Scientist: What surface does this binder cover on its target, an ECF-subfamily RNA polymerase sigma-70 factor from Sphingobacteriaceae? The binder is a 65-residue miniprotein.

Target: MSKGLINEKHLITSLNNGDESAFVKLFEMYAPVLQSFMLKLKVDSEDVNDTVQQTFLKVWENREKLDPNVPLKNYIITIAKNDLYNKVQRSIVAKKHNDLLGSRHQVFEPSFSDLTKVLNEILDSLPEKRAKVFKMSRIEGYSNKEIAQELGISKSTVENHINNSSAIIKKLLKNFGFWTTSLFFLILP

Starting binder: SNYSKEELKEILYVVRLAKGLLETVLEDEEEKGKEEDKEDIEPLKYNIFKLKITEKEVIEKLKEQ

A model of the two together, with the target as the first chain:
Amino acid sequence: MSKGLINEKHLITSLNNGDESAFVKLFEMYAPVLQSFMLKLKVDSEDVNDTVQQTFLKVWENREKLDPNVPLKNYIITIAKNDLYNKVQRSIVAKKHNDLLGSRHQVFEPSFSDLTKVLNEILDSLPEKRAKVFKMSRIEGYSNKEIAQELGISKSTVENHINNSSAIIKKLLKNFGFWTTSLFFLILP
Amino acid sequence: SNYSKEELKEILYVVRLAKGLLETVLEDEEEKGKEEDKEDIEPLKYNIFKLKITEKEVIEKLKEQ
């Protein structure tokens, strides 16, 4: 049994009882973990700091309900993800209210099967050559030079295929409602 | 885990497809700069952010298999 896990259990037990020293220790253990997680997601530094603070405010507020037998790491990561999602969602809602002066849009909530079908329909709406270039670039990770070599076309022709794809994709995203649709339902909680 | 390896691979494909479609449009809109008829790109940014997180989680779960 790891000594770090035993120490965390004791710290959470002390935190359940309102021990501020235990809270500070847990913050010191896990703030770097949250920072690393969010930096890998390229979150702005101001949002990183705010999310760390909001996460640990929630830890303190819910301290009496924390289970000392459950690793705290998963709990704090979940809170941080939800806080980041809420920040982005609130920015979208606030702008939407400022821009909407007499209309409201319904949020489309497709099933996973419906989403897969729509996304493939968008891809299939591209001309065959453009769809192939798109897949190589965005899904398979090939550079424009590699695509040009593989397909026997110029690099500028690859760039034109990608650029012309964006106009079609934009139109179809709007037509299917994905411009404003939340993708929260994607699979992992 | 509640998901098979094959299910995780299908999820990863769909996540990457969705991310790629949104990123293609976002990059084009950002290159156009600040125009008065510019589209509201914040929903695209939000969805791309969520998809990046989901992609990472699926990759981690695949490594555990």

Colleague: A largely hydrophobic one with charged edges. The binder's first helix lies along target Phe112, Leu119, Phe134 and Ile169, near Arg138 and Lys170. Its second helix meets target Tyr85 and the tail from Trp179 onward. All structures and binding effects here come from computation, not measurement.

Scientist: Is the binder predicted to be worse after p.Ile11Val?

Colleague: No, about the same, so Ile11 stays. Valine is a carbon shorter but still reaches target Phe112. Binder Asn47 and Leu51 lose touch with target Leu183, at no apparent cost.

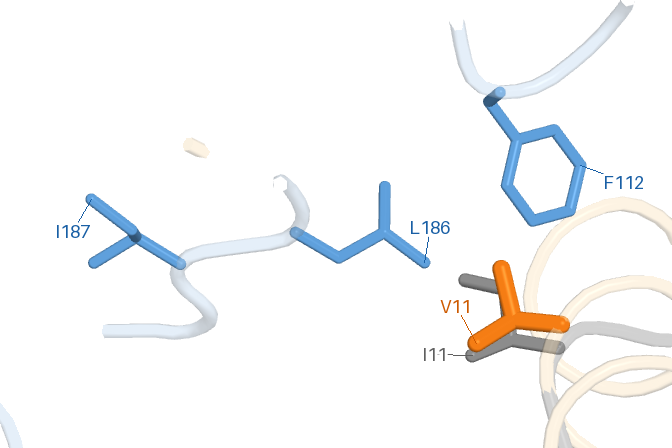
The p.Ile11Val site beside target Phe112, Leu186 and Ile187, with the old side chain gray, the new one orange and target residues blue. Only one of the repeated predictions is pictured each time, with dashes for its possible hydrogen bonds; the text goes by what most predictions agree on, which may be fewer bonds.

Scientist: Does p.Ala18Tyr help or hurt?

Colleague: It helps predicted binding, and this becomes the working design. Alanine, in the first helix, touches only target Leu119. With the binder repositioned, tyrosine also reaches target Leu115, Phe178 and Phe185 and hydrogen-bonds to the Phe178 backbone. The ring probably fills hydrophobic space that a methyl group leaves empty.

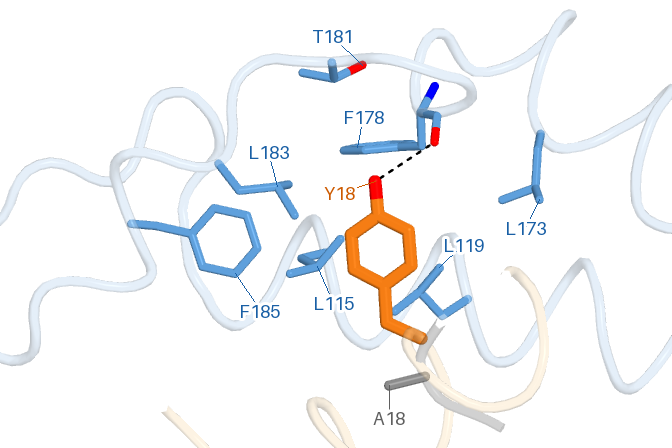
The p.Ala18Tyr site among target Leu115, Leu119, Phe178 and Phe185.

Scientist: A labmate expects p.Arg16Val/p.Asp28Asn/p.Pro43Ile/p.Thr54Arg to bind more poorly than the working design. Is that true?

Colleague: No, it is predicted to bind more strongly, and all four mutations carry forward. Thr54 only grazes target Leu188, whereas the longer arginine hydrogen-bonds to the backbone of Leu188 and Pro189. Binder Val16 and Ile43 keep their predecessors' contacts, and Asn28 still touches target Ser166 without the hydrogen bond. Replacing proline may also steady the second helix, but no mutation can be credited alone.

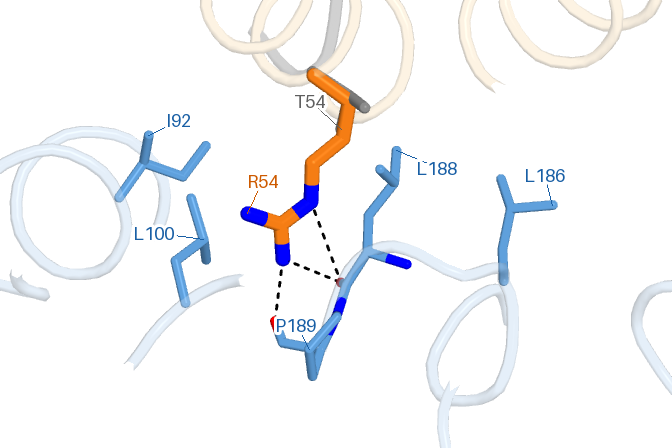
The p.Thr54Arg site near target Leu186, Leu188 and Pro189.

Scientist: How would you rate p.Lys56Met?

Colleague: Most likely neutral for predicted binding, so it is not kept. Neither residue at this second-helix position holds a steady target contact, although the binder's placement changes.

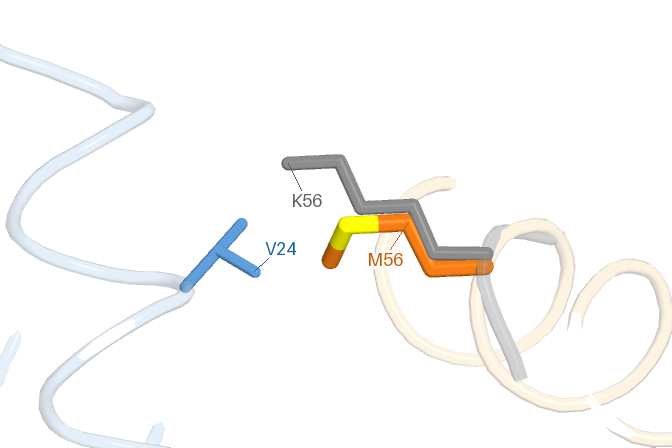
The p.Lys56Met site with target Val24, the old binder overlaid on the new pose.

Scientist: What is the impact of p.Lys34Arg on binding strength?

Colleague: Essentially none is predicted, and Lys34 stays. The swap preserves the charge in a binder loop, where neither side chain consistently meets the target.

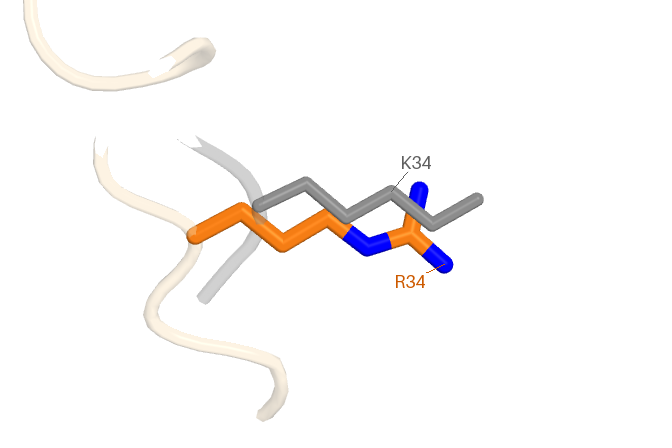
The p.Lys34Arg site, with no target residue close enough to draw.

Scientist: Is p.Glu7Ser/p.Tyr18Ile/p.Glu27Arg/p.Leu44Ala a worse binder than the working design?

Colleague: Yes, far worse in the prediction, and it is dropped. Ile18 loses tyrosine's hydrogen bond to the target backbone. Arg27 puts a positive charge beside target Arg138, where glutamate makes a salt bridge. Both are plausible costs, though not separable here. Binder Ser7 trades contact with target Phe108 for a hydrogen bond to Glu109, and Ala44 still touches target Trp179.

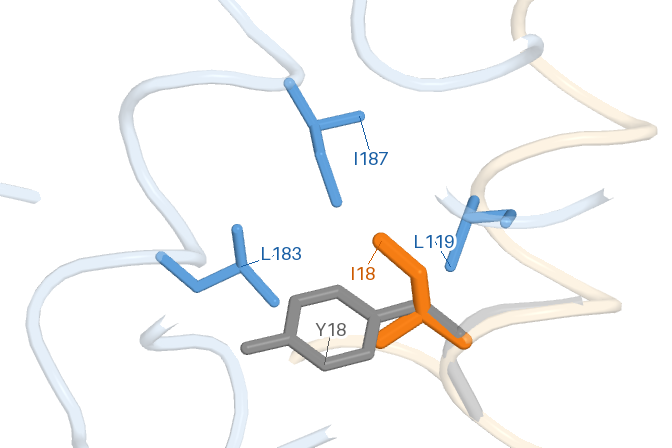
The p.Tyr18Ile site near target Leu119, Leu183 and Ile187, the old binder overlaid on the new pose.

Scientist: Does p.Leu17Ser/p.Glu27Leu/p.Lys50Tyr/p.Arg54Lys help or hurt?

Colleague: Neither, by prediction, so the working design stands. Ser17 gives up target Phe134, and Leu27 forfeits the salt bridge to target Arg138. In a shifted pose, however, Tyr50 lies against target Phe184, Phe185 and Leu188, while Lys54 keeps a hydrogen bond to the target's Pro189 backbone. Gains and losses may cancel.

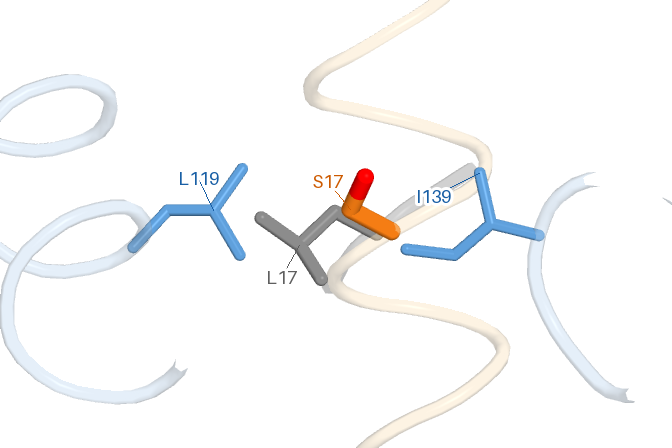
The p.Leu17Ser site near target Leu119 and Ile139, the old binder overlaid on the new pose.

Scientist: Would my labmate be right to expect poorer binding from p.Ile11Phe/p.Val15Asn/p.Phe49Ala/p.Lys50Ala?

Colleague: No, predicted binding is stronger, and this is the new working design. Where Ile11 touches target Phe108, phenylalanine nestles among Phe112, Ile187, Leu188 and Pro189. Binder position 15, previously free, now meets target Ile187. As the binder resettles, positions 49 and 50 leave the target's Tyr85 and Val88 patch for Val70 and Phe184. The aromatic ring may secure the target's tail while the alanines allow a closer approach, but their shares are unknown.

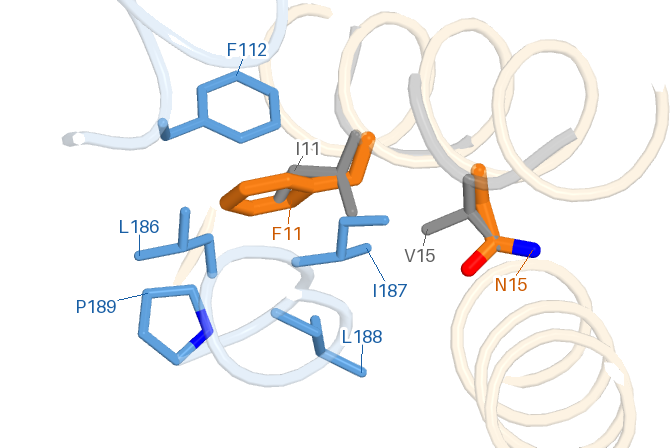
The p.Ile11Phe/p.Val15Asn sites near target Phe112, Ile187, Leu188 and Pro189, the old binder overlaid on the new pose.

Scientist: How do you rate p.Tyr18Ile by itself?

Colleague: Most likely very harmful to predicted binding, so Tyr18 stays. Here tyrosine contacts target Leu115, Leu119 and Leu183 and hydrogen-bonds to the Thr181 backbone. Isoleucine keeps Leu119 and finds Phe178 and Leu186, but cannot make that bond. Since tyrosine also outperforms alanine, the site seems to reward a long aromatic side chain with a polar tip.

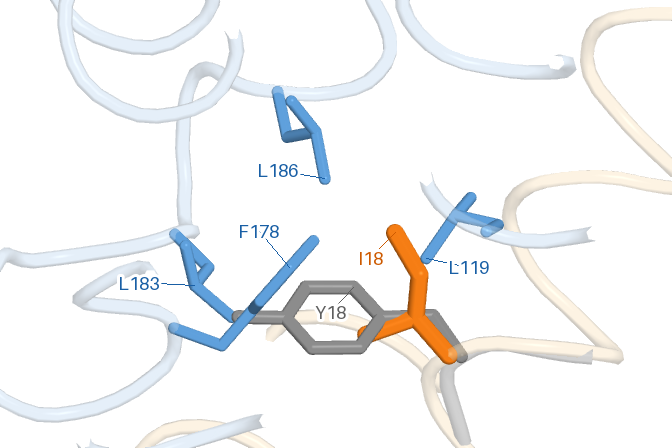
The p.Tyr18Ile site near target Leu119, Phe178, Leu183 and Leu186, the old binder overlaid on the new pose.

Scientist: What does p.Thr24Phe do to binding strength?

Colleague: Predicted strength falls sharply, and the mutation is discarded. Threonine, in the first helix, hydrogen-bonds to target Arg138 and, through its backbone, to Ser166. Phenylalanine touches target Phe134, Ile162 and Ser165, but both bonds vanish and the binder moves. The site probably needs a compact polar group more than extra hydrophobic surface.

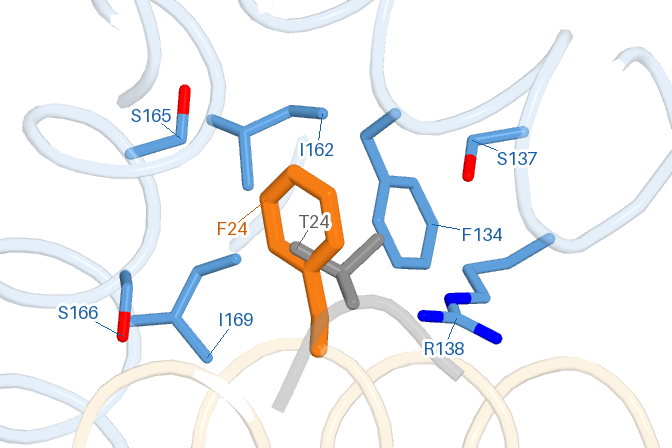
The p.Thr24Phe site among target Phe134, Arg138, Ile162, Ser166 and Ile169.

Scientist: Is the binder worse after p.Leu21Val/p.Val25Phe/p.Asn28Leu/p.Arg54Asn?

Colleague: Yes, it is predicted to be far worse, and we set it aside. No reliable placement emerges, so only the old contacts can guide us. Valine may fall short of Leu21's pocket at target Leu119, Ile122, Phe134 and Ile169, and Phe25 may crowd target Lys170 and Trp179. Leu28 has no side-chain group to bond with target Ser166, and Asn54 lacks arginine's reach toward the tail.

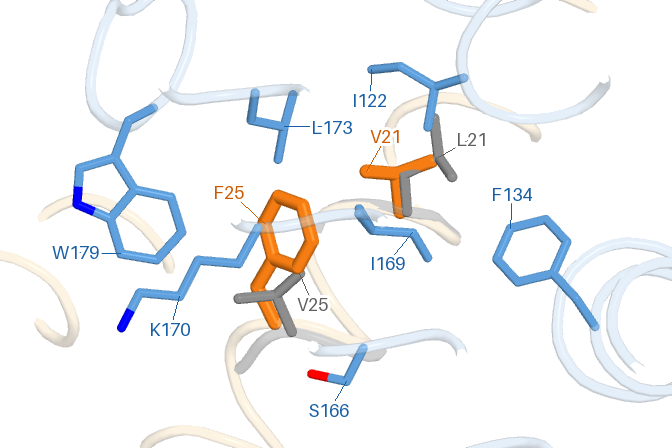
The p.Val25Phe/p.Leu21Val sites near target Ile122, Phe134, Ile169 and Trp179, the variant overlaid on the earlier design's pose.

Scientist: Does p.Gly20Leu/p.Tyr46Trp/p.Asn47Thr/p.Lys61Trp help or hurt?

Colleague: It hurts predicted binding badly and is not kept. The model cannot dock it with confidence, so explanations are tentative. Gly20 sits just off target Phe134 and Arg138, perhaps with no room for leucine. The other mutations could disturb Tyr46's fit against target Val70, Tyr75 and Phe184, Asn47's hydrogen bond to target Ser182, or Lys61's contact with target Leu188.

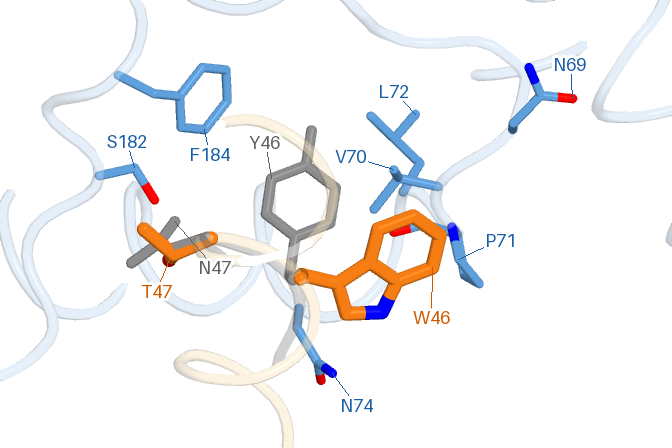
The p.Tyr46Trp/p.Asn47Thr sites near target Val70, Asn74, Ser182 and Phe184, the variant overlaid on the earlier design's pose.

Scientist: My labmate thinks p.Val16Phe/p.Gly20Met/p.Val25Leu/p.Ile43Tyr binds more poorly. What is your opinion?

Colleague: The prediction agrees, by a wide margin, and the working design stays. Again the binding arrangement is uncertain. Every replacement is larger: at position 16 beside target Ile139, 20 near Phe134, 25 against Ile169 and Trp179, and 43 against Asn74 and Thr180. Crowding is plausible, though I cannot say where.

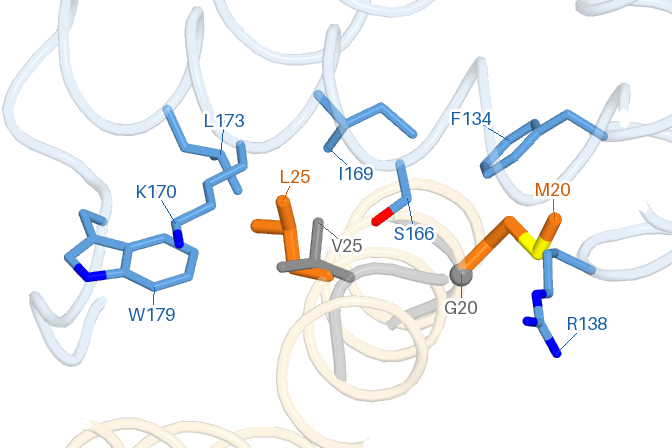
The p.Val25Leu/p.Gly20Met sites near target Phe134, Arg138, Ile169 and Trp179, the variant overlaid on the earlier design's pose.

Scientist: How would you rate p.Phe11Tyr/p.Leu17Ile/p.Thr24Asn/p.Ala50Val?

Colleague: Most likely very harmful to predicted binding, so none is adopted. Tyr11 retains target Phe112 but loses the tail. Ile17 leaves target Asn120 and Phe134 for Ile139, and Val50 moves from target Phe184 to Leu183. Asn24 hydrogen-bonds to target Ser166 and the Ile162 backbone, yet, like phenylalanine, loses the bond to Arg138. Polarity alone may not suffice there, although the other mutations cloud that inference.

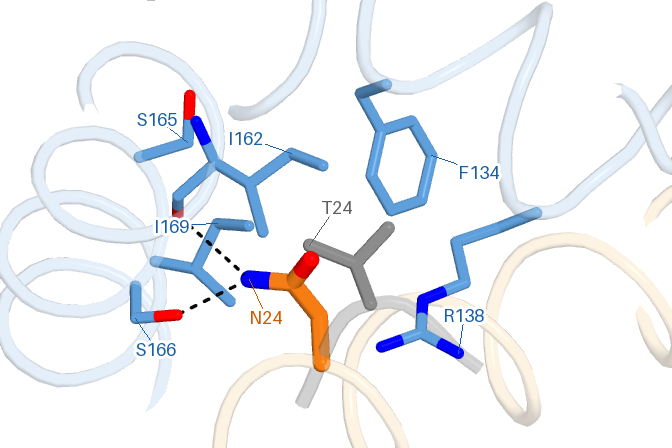
The p.Thr24Asn site among target Phe134, Arg138, Ile162 and Ser166.

Scientist: What is the impact of p.Leu21Ala/p.Glu29Asp/p.Ile43Leu/p.Tyr46Phe?

Colleague: Predicted binding strength decreases, so these are left behind. Ala21 only skims the hydrophobic pocket that leucine fills, a likely cost. Asp29 preserves the salt bridge to target Lys170. The binder shifts, with Leu43 losing target Asn74 and Thr180, and Phe46 moving to target Phe37, Leu41, Ile77 and Lys81.

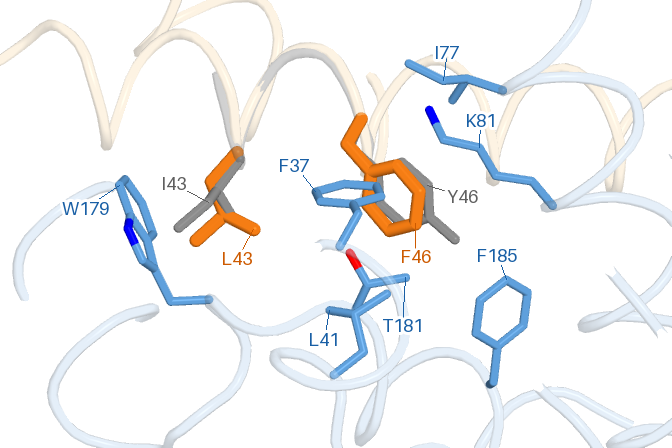
The p.Tyr46Phe/p.Ile43Leu sites near target Phe37, Leu41, Ile77 and Trp179, the old binder overlaid on the new pose.

Scientist: Is p.Val14Ser/p.Leu17Trp/p.Glu42Leu/p.Val58Asn a worse binder than the working design?

Colleague: Yes, much worse by prediction, and it is not retained. Ser14 hydrogen-bonds to target Thr116 but loses Leu115 and Ile187, while Asn58 gives up target Leu188. Trp17 extends to target Lys135 and Ile139. In the altered pose, position 42 swaps a backbone hydrogen bond to target Asn74 for contact with Leu57 and Trp60. The new contacts apparently do not repay the lost grip on the tail.

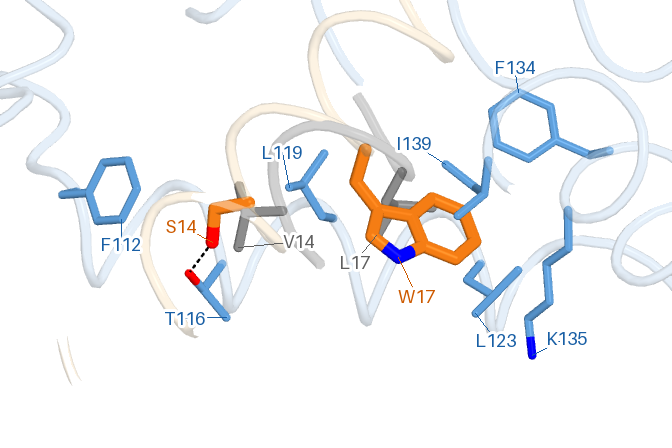
The p.Leu17Trp/p.Val14Ser sites near target Phe112, Thr116, Leu119 and Phe134.

Scientist: Which design is best overall?

Colleague: The one combining p.Ile11Phe/p.Val15Asn/p.Arg16Val/p.Ala18Tyr/p.Asp28Asn/p.Pro43Ile/p.Phe49Ala/p.Lys50Ala/p.Thr54Arg. It is predicted to bind far better than the start, with a confidently modelled interface.

Final binder: SNYSKEELKEFLYVNVLYKGLLETVLENEEEKGKEEDKEDIEILKYNIAALKIREKEVIEKLKEQ

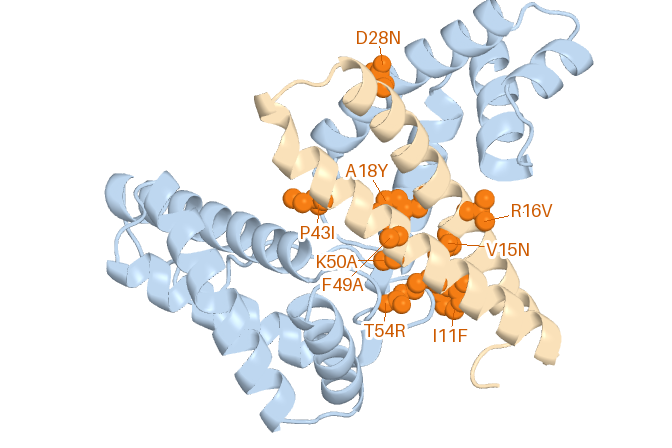
The whole final complex, with the target pale blue, the binder pale orange and side chains that differ from the start as orange spheres.

Scientist: So what does this target want from a binder?

Colleague: The predictions favor a hydrophobic first-helix face built from Phe11, Val14, Leu17, Tyr18, Leu21 and Val25. The clearest evidence is for tyrosine at 18, which packs near target Leu119 and bonds to the target backbone, and for small, polar threonine at 24, beside target Arg138 and Ser166. Acidic residues at 27 and 29 complement target Arg138 and Lys170, though the first pairing may be dispensable. On the second helix, the favored combination has Ile43, Tyr46, alanines at 49 and 50, and a long basic residue at 54 reaching the tail's backbone. Binder positions 34 and 56 appear tolerant.

The predictions argue against isoleucine at 18 and phenylalanine at 24. With less certainty, since these changes come in groups, they also disfavor shrinking Leu21, enlarging Gly20 or Val25, making position 14 polar, and placing a positive charge opposite target Arg138.